# Reading a nanobody's interface with a DUF7683 domain, question by question

The target is a DUF7683 domain-containing protein from an uncultured Campylobacterales bacterium; the sequence may be one domain of it.

Target sequence: MIERYIDLFYKDDEKYNDLIVKQVKLPEVSTKELLEIFNTDDDDPDIIFVYKITVDQILEFKKHIDIDIDIDIDIDIYEYFLSCSSTE

The binder is a nanobody, numbered here sequentially along its chain.

Starting nanobody: QVQLVESGGGLVQAGGSLRLSCAASGSIFGRNMMGWYRQAPGKERELVAAIYIIIGLTYYADSVKGRFTISRDNAKNTVYLQMNSLKPEDTAVYYCAAFDAEYNKLYWGQGTQVTVSS

Predicted starting complex, target first:
């Protein structure tokens, strides 16, 4: 089972680059739905890698998924990454 | 220019263990994904295990869960794959890979042969 997240890091924070600000768990979503929105590598068909994503992609994802996710949008403060983990 | 150097492959009997190492050079070790692919003759390359370097999130293919462990040593810019309870079907060339999430760029090592005899 793969759980998916949007990770927030502070922009321009060299001292805290290893410190995640928040990890927002996404609702269950198919790989096909993710491929419609996010640019991924062809060598990563299951979208396992960590990808830097844009606010436009987050907004498109929120529109595509009929569940409101609480994510703080501020391009001057945050950078956003799509990530996952495997579960048992 | 990013370079990945694998080590630790070899010949081992079924049930044995090996530890692979992948040392990274250059500036890709921060907010990046590192991991291991493998490819057996006549088969497609598959992602075996990966680690999100900054926060330590891990991924394992179902075929290796509970047997393989990926880990990192950020001081050495090195990722390890501990492979336990090895099976003949684990025989493959294992490639270290690093994915730079900032530029969506995938880098490959040259590969190391792992052979598991029955």
């Amino acid at each position: 089972m793969i759980e998916r997240y949007i990770d927030l890091f502070y922009k321009d924070d060299e001292k805290y680059n290893d410190l995640i600000v928040k990890q927002v768990k996404l609702p269950e979503v198919s790989t096909k739905e993710l491929l419609e929105i996010f640019n991924t590598d062809d060598d990563d068909p299951d979208i396992i890698f960590v990808y830097k994503i844009t606010v436009d992609q987050i907004l498109e994802f929120k529109k595509h998924i009929d569940i409101d996710i609480d994510i703080d949008i501020d391009i001057d403060i945050y950078e956003y990454f799509l990530s996952c983990s495997s579960t048992e | 220019q990013v370079q990945l150097v694998e080590s630790g492959g070899g010949l081992v009997q079924a049930g044995g263990s090996l530890r692979l190492s992948c040392a990274a050079s250059g500036s890709i070790f921060g907010r990046n994904m590192m991991g291991w692919y493998r490819q057996a003759p006549g088969k497609e390359r598959e992602l075996v295990a990966a680690i999100y370097i900054i926060i330590g999130l891990t991924y394992y293919a179902d075929s290796v869960k509970g047997r393989f462990t990926i880990s990192r040593d950020n001081a050495k810019n090195t990722v390890y794959l501990q492979m336990n309870s090895l099976k003949p079907e684990d025989t493959a060339v294992y490639y270290c890979a690093a994915f730079d999430a900032e530029y969506n760029k995938l880098y490959w090592g040259q590969g190391t042969q792992v052979t598991v005899s029955s």

## The site

What does the nanobody face? It meets a mix of greasy and charged surface. The target's Phe9 and Phe81 lie near Glu79, its Ile48, Phe49 and Val50 form a nonpolar stretch, and Lys52 stands close to several acidic residues. CDR1, CDR2 and CDR3 all take part.

How is each mutant judged? It is compared with the template, meaning the best design so far. Every structure and every binding verdict here is inferred by computation; nothing was measured.

## CDR2's Tyr59 and the tip of CDR3

What verdict would you give Tyr59 to Arg for binding the target?

Result: Strongly unfavourable; predicted binding drops a long way, and the template stays. Tyr59, in CDR2, packs against the target's Ile48 and Ser86. The model cannot place Arg59 with confidence. A likely reason is that a charged chain suits nonpolar Ile48 less well than an aromatic ring does.

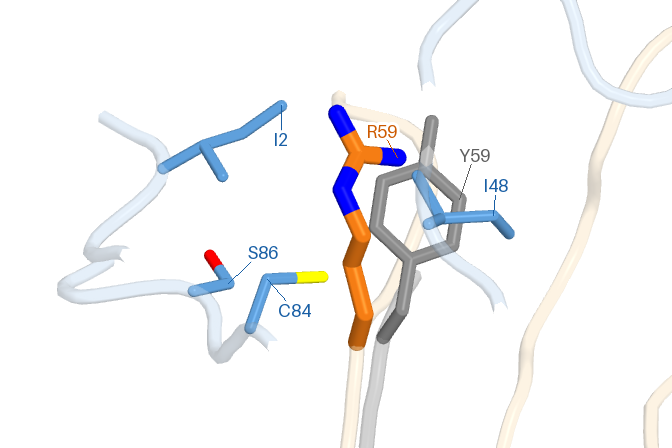
Tyr59 to Arg near the target's Ile2, Ile48, Cys84 and Ser86, with the old side chain gray, the new one orange and the target blue. Only one of the repeated predictions is pictured each time, with dashes for its possible hydrogen bonds; only those that persist from model to model count as bonds in the text.

Before I put Ile54 to Leu with Tyr59 to His on the order sheet, tell me: does the pair hurt binding?

Result: Yes, predicted binding suffers, and the template is kept. Both residues are in CDR2. Ile54 touches the target's Phe9 and Asp18, while Tyr59 covers Ile48 and Ser86. Neither replacement has a dependable modelled position. His59 is smaller and more polar than Tyr, which may weaken the packing, but the pair cannot say which mutation is to blame.

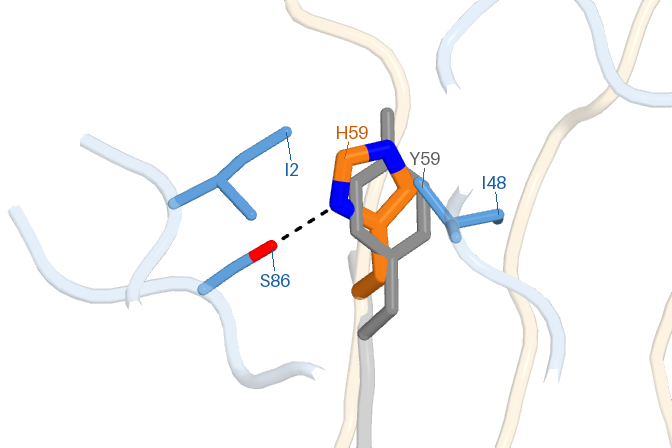
Tyr59 to His beside the target's Ile2, Ile48 and Ser86.

Is Asn104 to Leu a gain-of-affinity substitution?

Result: No, predicted affinity is about unchanged, so the template stands. Asn104, in CDR3, only grazes the target's Asn39, Asp41 and Tyr51. Leu104 packs on Tyr51. Elsewhere, Tyr52 gains contact with the target's Asp7, the backbone of Thr58 gains a hydrogen bond to Ser86, and Glu102 is no longer close to the like-charged Glu79. These contacts look helpful, so they do not explain the flat result.

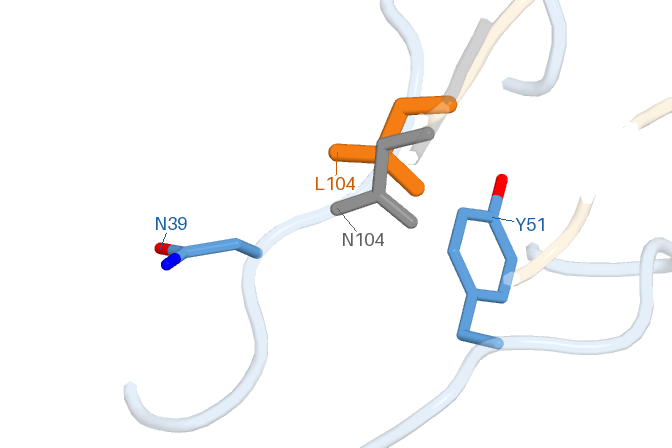
Asn104 to Leu with the target's Asn39 and Tyr51.

## The charged contacts of CDR1 and CDR3

If the binder carried Arg31 to Phe and Glu102 to Ala, would its binding get stronger?

Result: No, it is predicted to weaken greatly, and the template remains. In CDR1, Arg31 packs on the target's Phe9 and Phe81, forms a salt bridge with Glu79, and uses its side chain to hydrogen-bond the backbone of Tyr10. In CDR3, Glu102 pairs with the target's Lys52, though it also sits near Glu79. Neither new side chain is placed reliably. Phe and Ala cannot form salt bridges, a plausible cause of the loss, but the two effects are not separated.

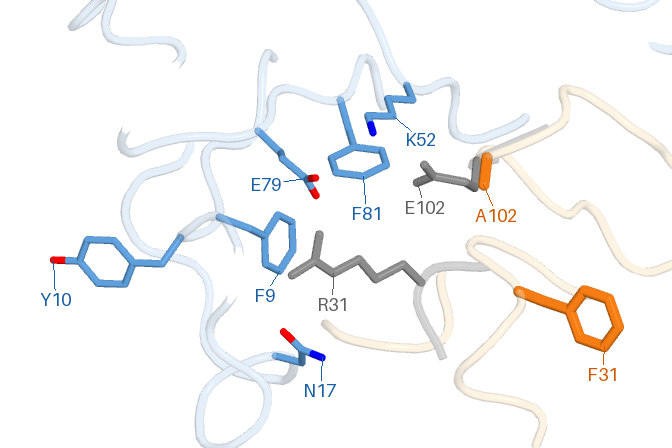
Arg31 to Phe and Glu102 to Ala, laid onto the earlier design's pose, with the target's Phe9, Tyr10, Asn17, Lys52, Glu79 and Phe81.

What verdict would you give Met33 to Glu together with Leu57 to Ile?

Result: Unfavourable; predicted binding goes down, and the template does not change. Met33, in CDR1, packs on the target's Ile48 and Phe49. Leu57, in CDR2, packs on Tyr5 and Ser85. The model is unsure where either new side chain goes. A negative charge facing Ile48 and Phe49 is a likely problem, though the change at 57 could contribute.

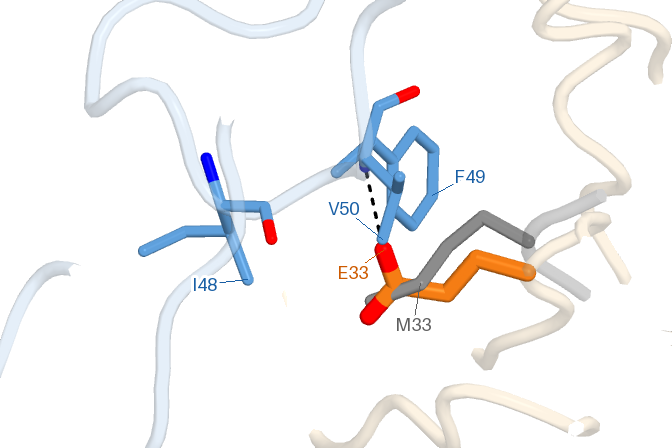
Met33 to Glu near the target's Ile48, Phe49 and Val50.

## Along CDR2, with a return to position 104

Before I put Ile54 to Val on the order sheet, tell me: does it hurt binding?

Result: No, it is predicted to be essentially neutral, and the template stays in place. Ile54 packs on the target's Phe9 and Asp18, and so does Val54. Val is slightly smaller but just as greasy, which fits the lack of change.

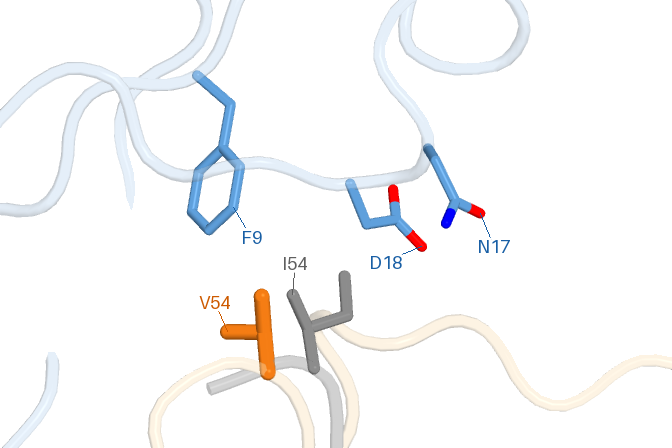
Ile54 to Val beside the target's Phe9, Asn17 and Asp18.

Is the pair Ile55 to Val and Leu57 to Ile a gain-of-affinity change?

Result: No, it reduces predicted affinity, so the template holds. In CDR2, Ile55 packs on the target's Ile20 and Leu57 on Tyr5 and Ser85. The modelled positions of Val55 and Ile57 are both uncertain. Val is shorter than Ile and may reach Ile20 less well, but the contacts do not settle which mutation costs more.

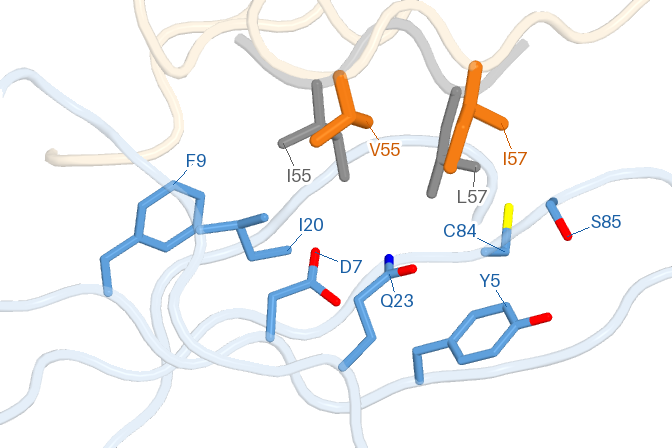
Ile55 to Val and Leu57 to Ile with the target's Tyr5, Asp7, Phe9, Ile20, Gln23, Cys84 and Ser85.

If the binder carried Ile55 to Tyr and Tyr59 to Phe, would its binding get stronger?

Result: No, a large weakening is predicted, and the template is retained. Ile55 packs on the target's Ile20, and Tyr59 on Ile48 and Ser86. Neither replacement settles into a trusted position. Tyr55 is much bulkier than Ile and may not fit, while Phe59 keeps the ring but loses the hydroxyl. Their shares of the loss stay unknown.

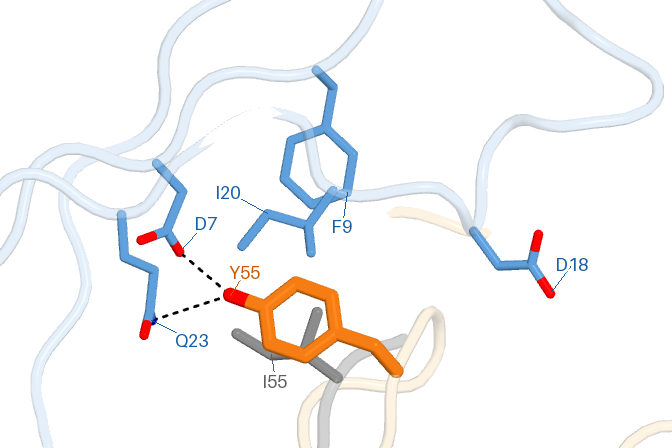
Ile55 to Tyr around the target's Asp7, Phe9, Asp18, Ile20 and Gln23.

What verdict would you give Ile54 to Pro with Asn104 to Gln?

Result: Unfavourable; predicted binding goes down, and the template stays. Pro54 keeps contact with the target's Phe9 but loses Asp18. Gln104 improves on Asn104's faint touch, packing on Tyr51 and using its side chain to hydrogen-bond the backbone of Asn39. The gain at 104 does not rescue the pair. Proline's rigidity may disturb CDR2, though this mutant cannot prove it.

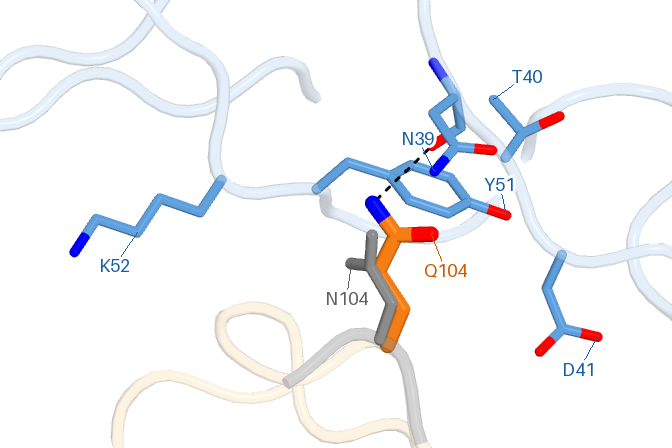
Asn104 to Gln near the target's Asn39, Thr40, Asp41, Tyr51 and Lys52.

Before I put Tyr59 to Leu on the order sheet, tell me: does it hurt binding?

Result: Yes, predicted binding suffers, and the template is unchanged. Tyr59 packs on the target's Ile48 and Ser86, whereas Leu59 has no confident placement. Leu is greasy but lacks an aromatic ring, so hydrophobicity alone seems not to be enough here.

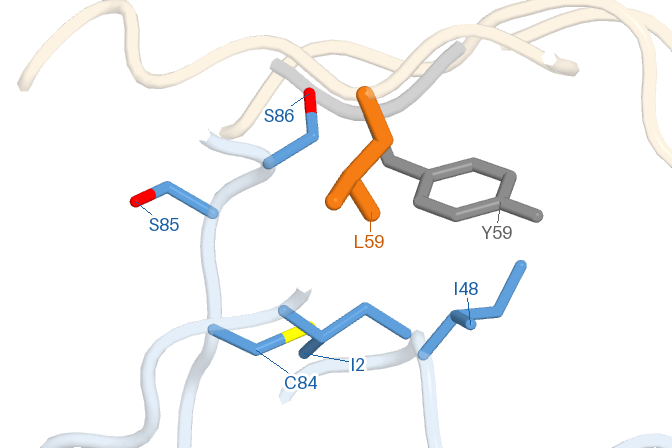
Tyr59 to Leu with the target's Ile2, Ile48, Cys84, Ser85 and Ser86.

## Charge and aromatic surface across CDR2 and CDR3

Is Glu102 to Tyr a gain-of-affinity substitution?

Result: No, predicted affinity is about the same, and the template stays. Glu102 forms a salt bridge with the target's Lys52 but lies near the like-charged Glu79. Tyr102 packs on both. Losing the salt bridge may be offset by removing the repulsion.

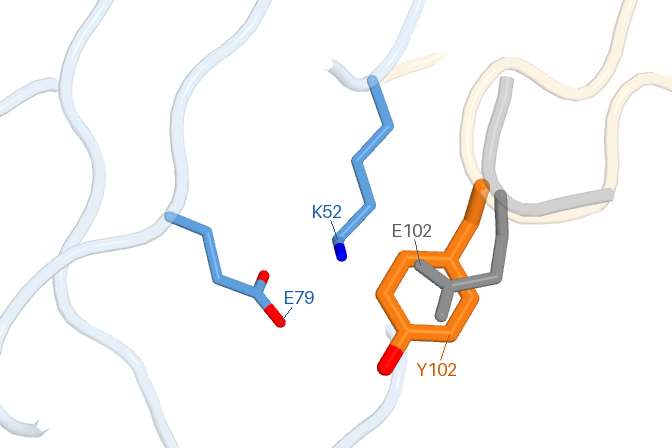
Glu102 to Tyr beside the target's Lys52 and Glu79.

If the binder carried Tyr59 to Asp, would its binding get stronger?

Result: No, it is predicted to become much weaker, so the template remains. Tyr59's packing on the target's Ile48 and Ser86 has no reliable substitute in the model. Asp is small and negatively charged, a poor match for Ile48.

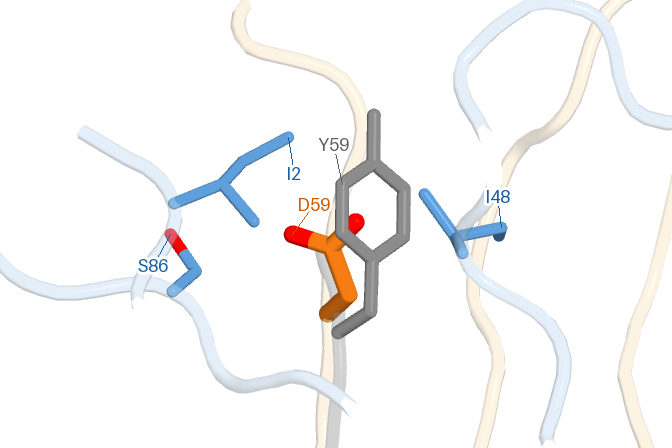
Tyr59 to Asp near the target's Ile2, Ile48 and Ser86.

What verdict would you give Ile54 to Ala with Phe99 to Trp?

Result: Neutral; predicted binding is roughly flat, and the template stands. Ala54 still touches the target's Phe9 but not Asp18. In CDR3, Phe99 packs on Asp41, Phe49 and Tyr51; Trp99 keeps these, adds Val50, and its side chain hydrogen-bonds that residue's backbone. Meanwhile Met33 loses Ile48, Glu102 loses its packing on Lys52, and Leu106 loses Asp43. Gains and losses may cancel.

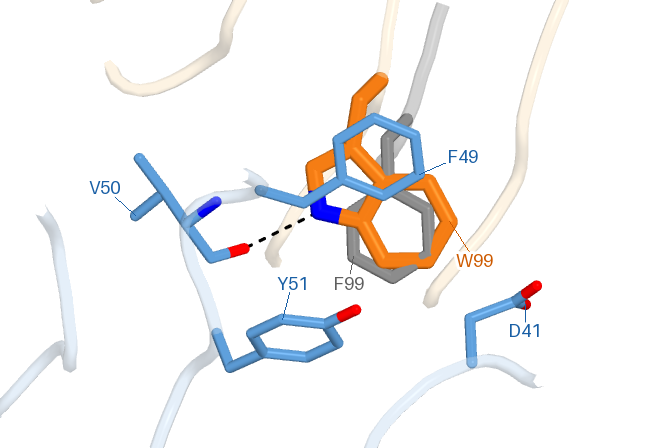
Phe99 to Trp with the target's Asp41, Phe49, Val50 and Tyr51.

## Back to CDR1, then across the loops

Before I put Met33 to Thr on the order sheet, tell me: does it hurt binding?

Result: No, it is predicted to help by a large margin, and this mutant becomes the template. Met33 packs on the target's Ile48 and Phe49. Thr33 keeps Phe49, gives up Ile48, and its side chain hydrogen-bonds the backbone of Val50. Tyr52 also gains Asp7, and Thr58's backbone gains a bond to Ser86, while Lys65 loses its bond to the backbone of Thr87. A small side chain that is polar but uncharged probably suits this spot.

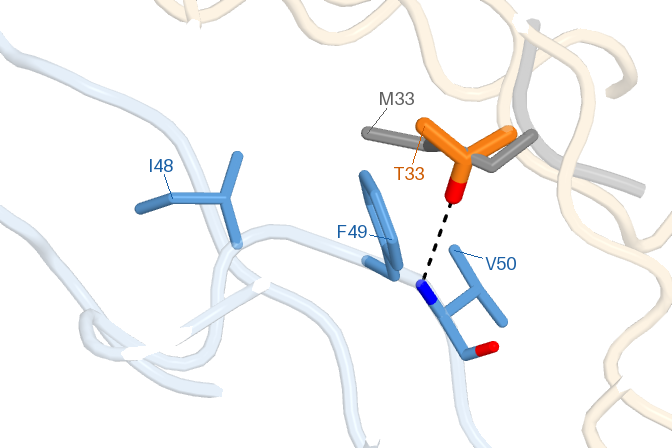
Met33 to Thr near the target's Ile48, Phe49 and Val50.

With Thr33 in place, is the pair Ile54 to Pro and Glu102 to Tyr a gain-of-affinity change?

Result: No, it reduces predicted affinity sharply, and the Thr33 template stays. Pro54 keeps the target's Phe9 but loses Asp18. Tyr102 gives up the salt bridge with Lys52, yet packs on Lys52 and Phe81 and hydrogen-bonds Glu79. Tyr52 gains Phe9, Thr58's backbone loses its bond to Ser86, and Ala101 loses Val50. Proline's rigidity is a reasonable suspect, but the pair does not isolate it.

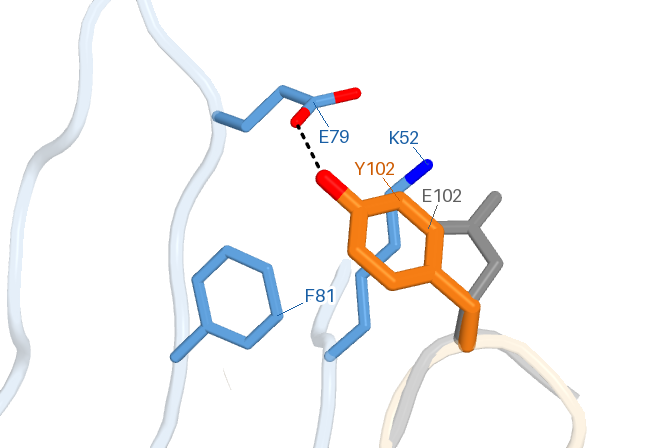
Glu102 to Tyr with the target's Lys52, Glu79 and Phe81.

If the Thr33 template also carried Leu57 to Phe and Asn104 to Arg, would its binding get stronger?

Result: Yes, it is predicted to get plainly stronger, and both mutations join Thr33 in the template. Leu57 packs on the target's Tyr5 and Ser85; Phe57 adds Gln23. Asn104 had only faint contacts, whereas Arg104 packs on Tyr51 and its side chain hydrogen-bonds the backbones of Phe38, Asn39 and Lys52. Tyr37 loses its contacts with Asp43 and Phe49, and Thr58's backbone loses Ser86. Greater reach at both positions may outweigh this, but the credit is shared.

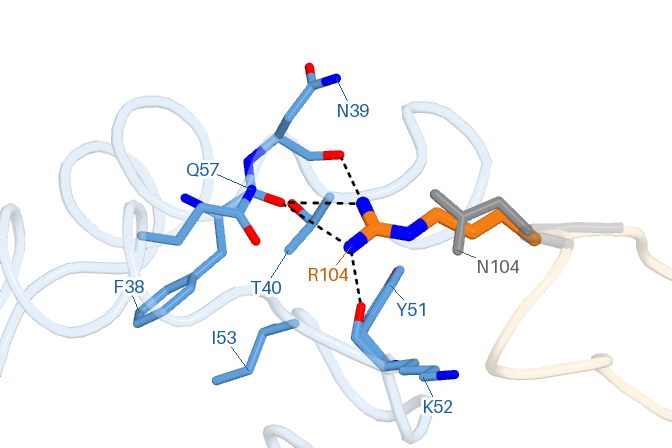
Asn104 to Arg among the target's Phe38, Asn39, Thr40, Tyr51, Lys52, Ile53 and Gln57.

What verdict would you give Gly30 to Ser with Leu106 to Phe?

Result: Unfavourable; predicted binding goes down, and the template is kept. In CDR1, Gly30 scarcely meets the target's Asp18, while Ser30 packs on it. In CDR3, Leu106 packs on Phe49; Phe106 adds Asp41 and Asp43. Tyr37 and Leu47 also gain Phe49. Against this, Arg31 loses its salt bridge with Asp18, which may explain part of the drop.

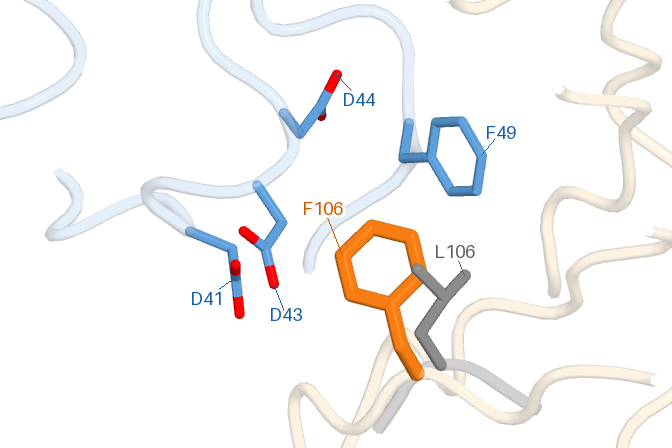
Leu106 to Phe beside the target's Asp41, Asp43, Asp44 and Phe49.

The best design is therefore the template carrying Thr33, Phe57 and Arg104, predicted to bind far better than the starting nanobody.

Final nanobody: QVQLVESGGGLVQAGGSLRLSCAASGSIFGRNTMGWYRQAPGKERELVAAIYIIIGFTYYADSVKGRFTISRDNAKNTVYLQMNSLKPEDTAVYYCAAFDAEYRKLYWGQGTQVTVSS

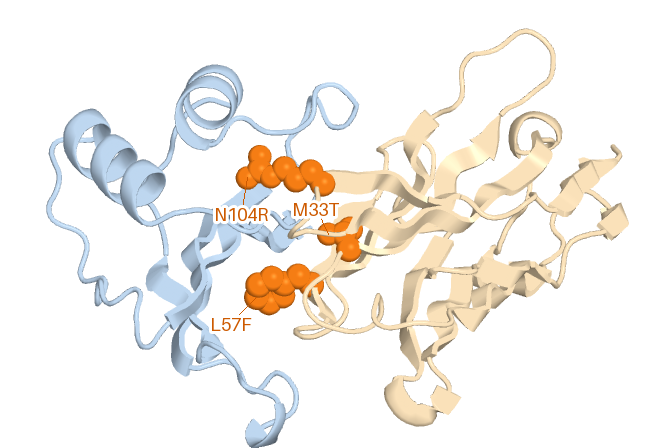
The whole final complex, with the target pale blue, the binder pale orange and the side chains that differ from the start as orange spheres.

## What this target wants from a binder

Which positions carry the interface? The predictions favor Tyr59 most consistently: every replacement tried there lost, alone or in a pair. An aromatic ring seems necessary against the target's Ile48, and whether the hydroxyl matters remains open. At 33, they favor small, uncharged Thr by the target's Phe49 and Val50.

Where do charges help? Arg31 is worth keeping opposite the target's Glu79 and Asp18, though it was replaced only alongside Glu102. Glu102 itself looks exchangeable for Tyr, at least in the starting background. Arg at 104 and Phe at 57 are favored as a pair; Leu at 104 alone changed little.

What should be avoided? Acidic side chains at 33 and 59 fare badly, though Glu33 was tried only in a pair. Position 54 tolerates Val, and apparently Ala alongside Trp99, but Pro appears only in losing pairs. Ile55 is best left alone for now, since both of its replacements came in losing pairs.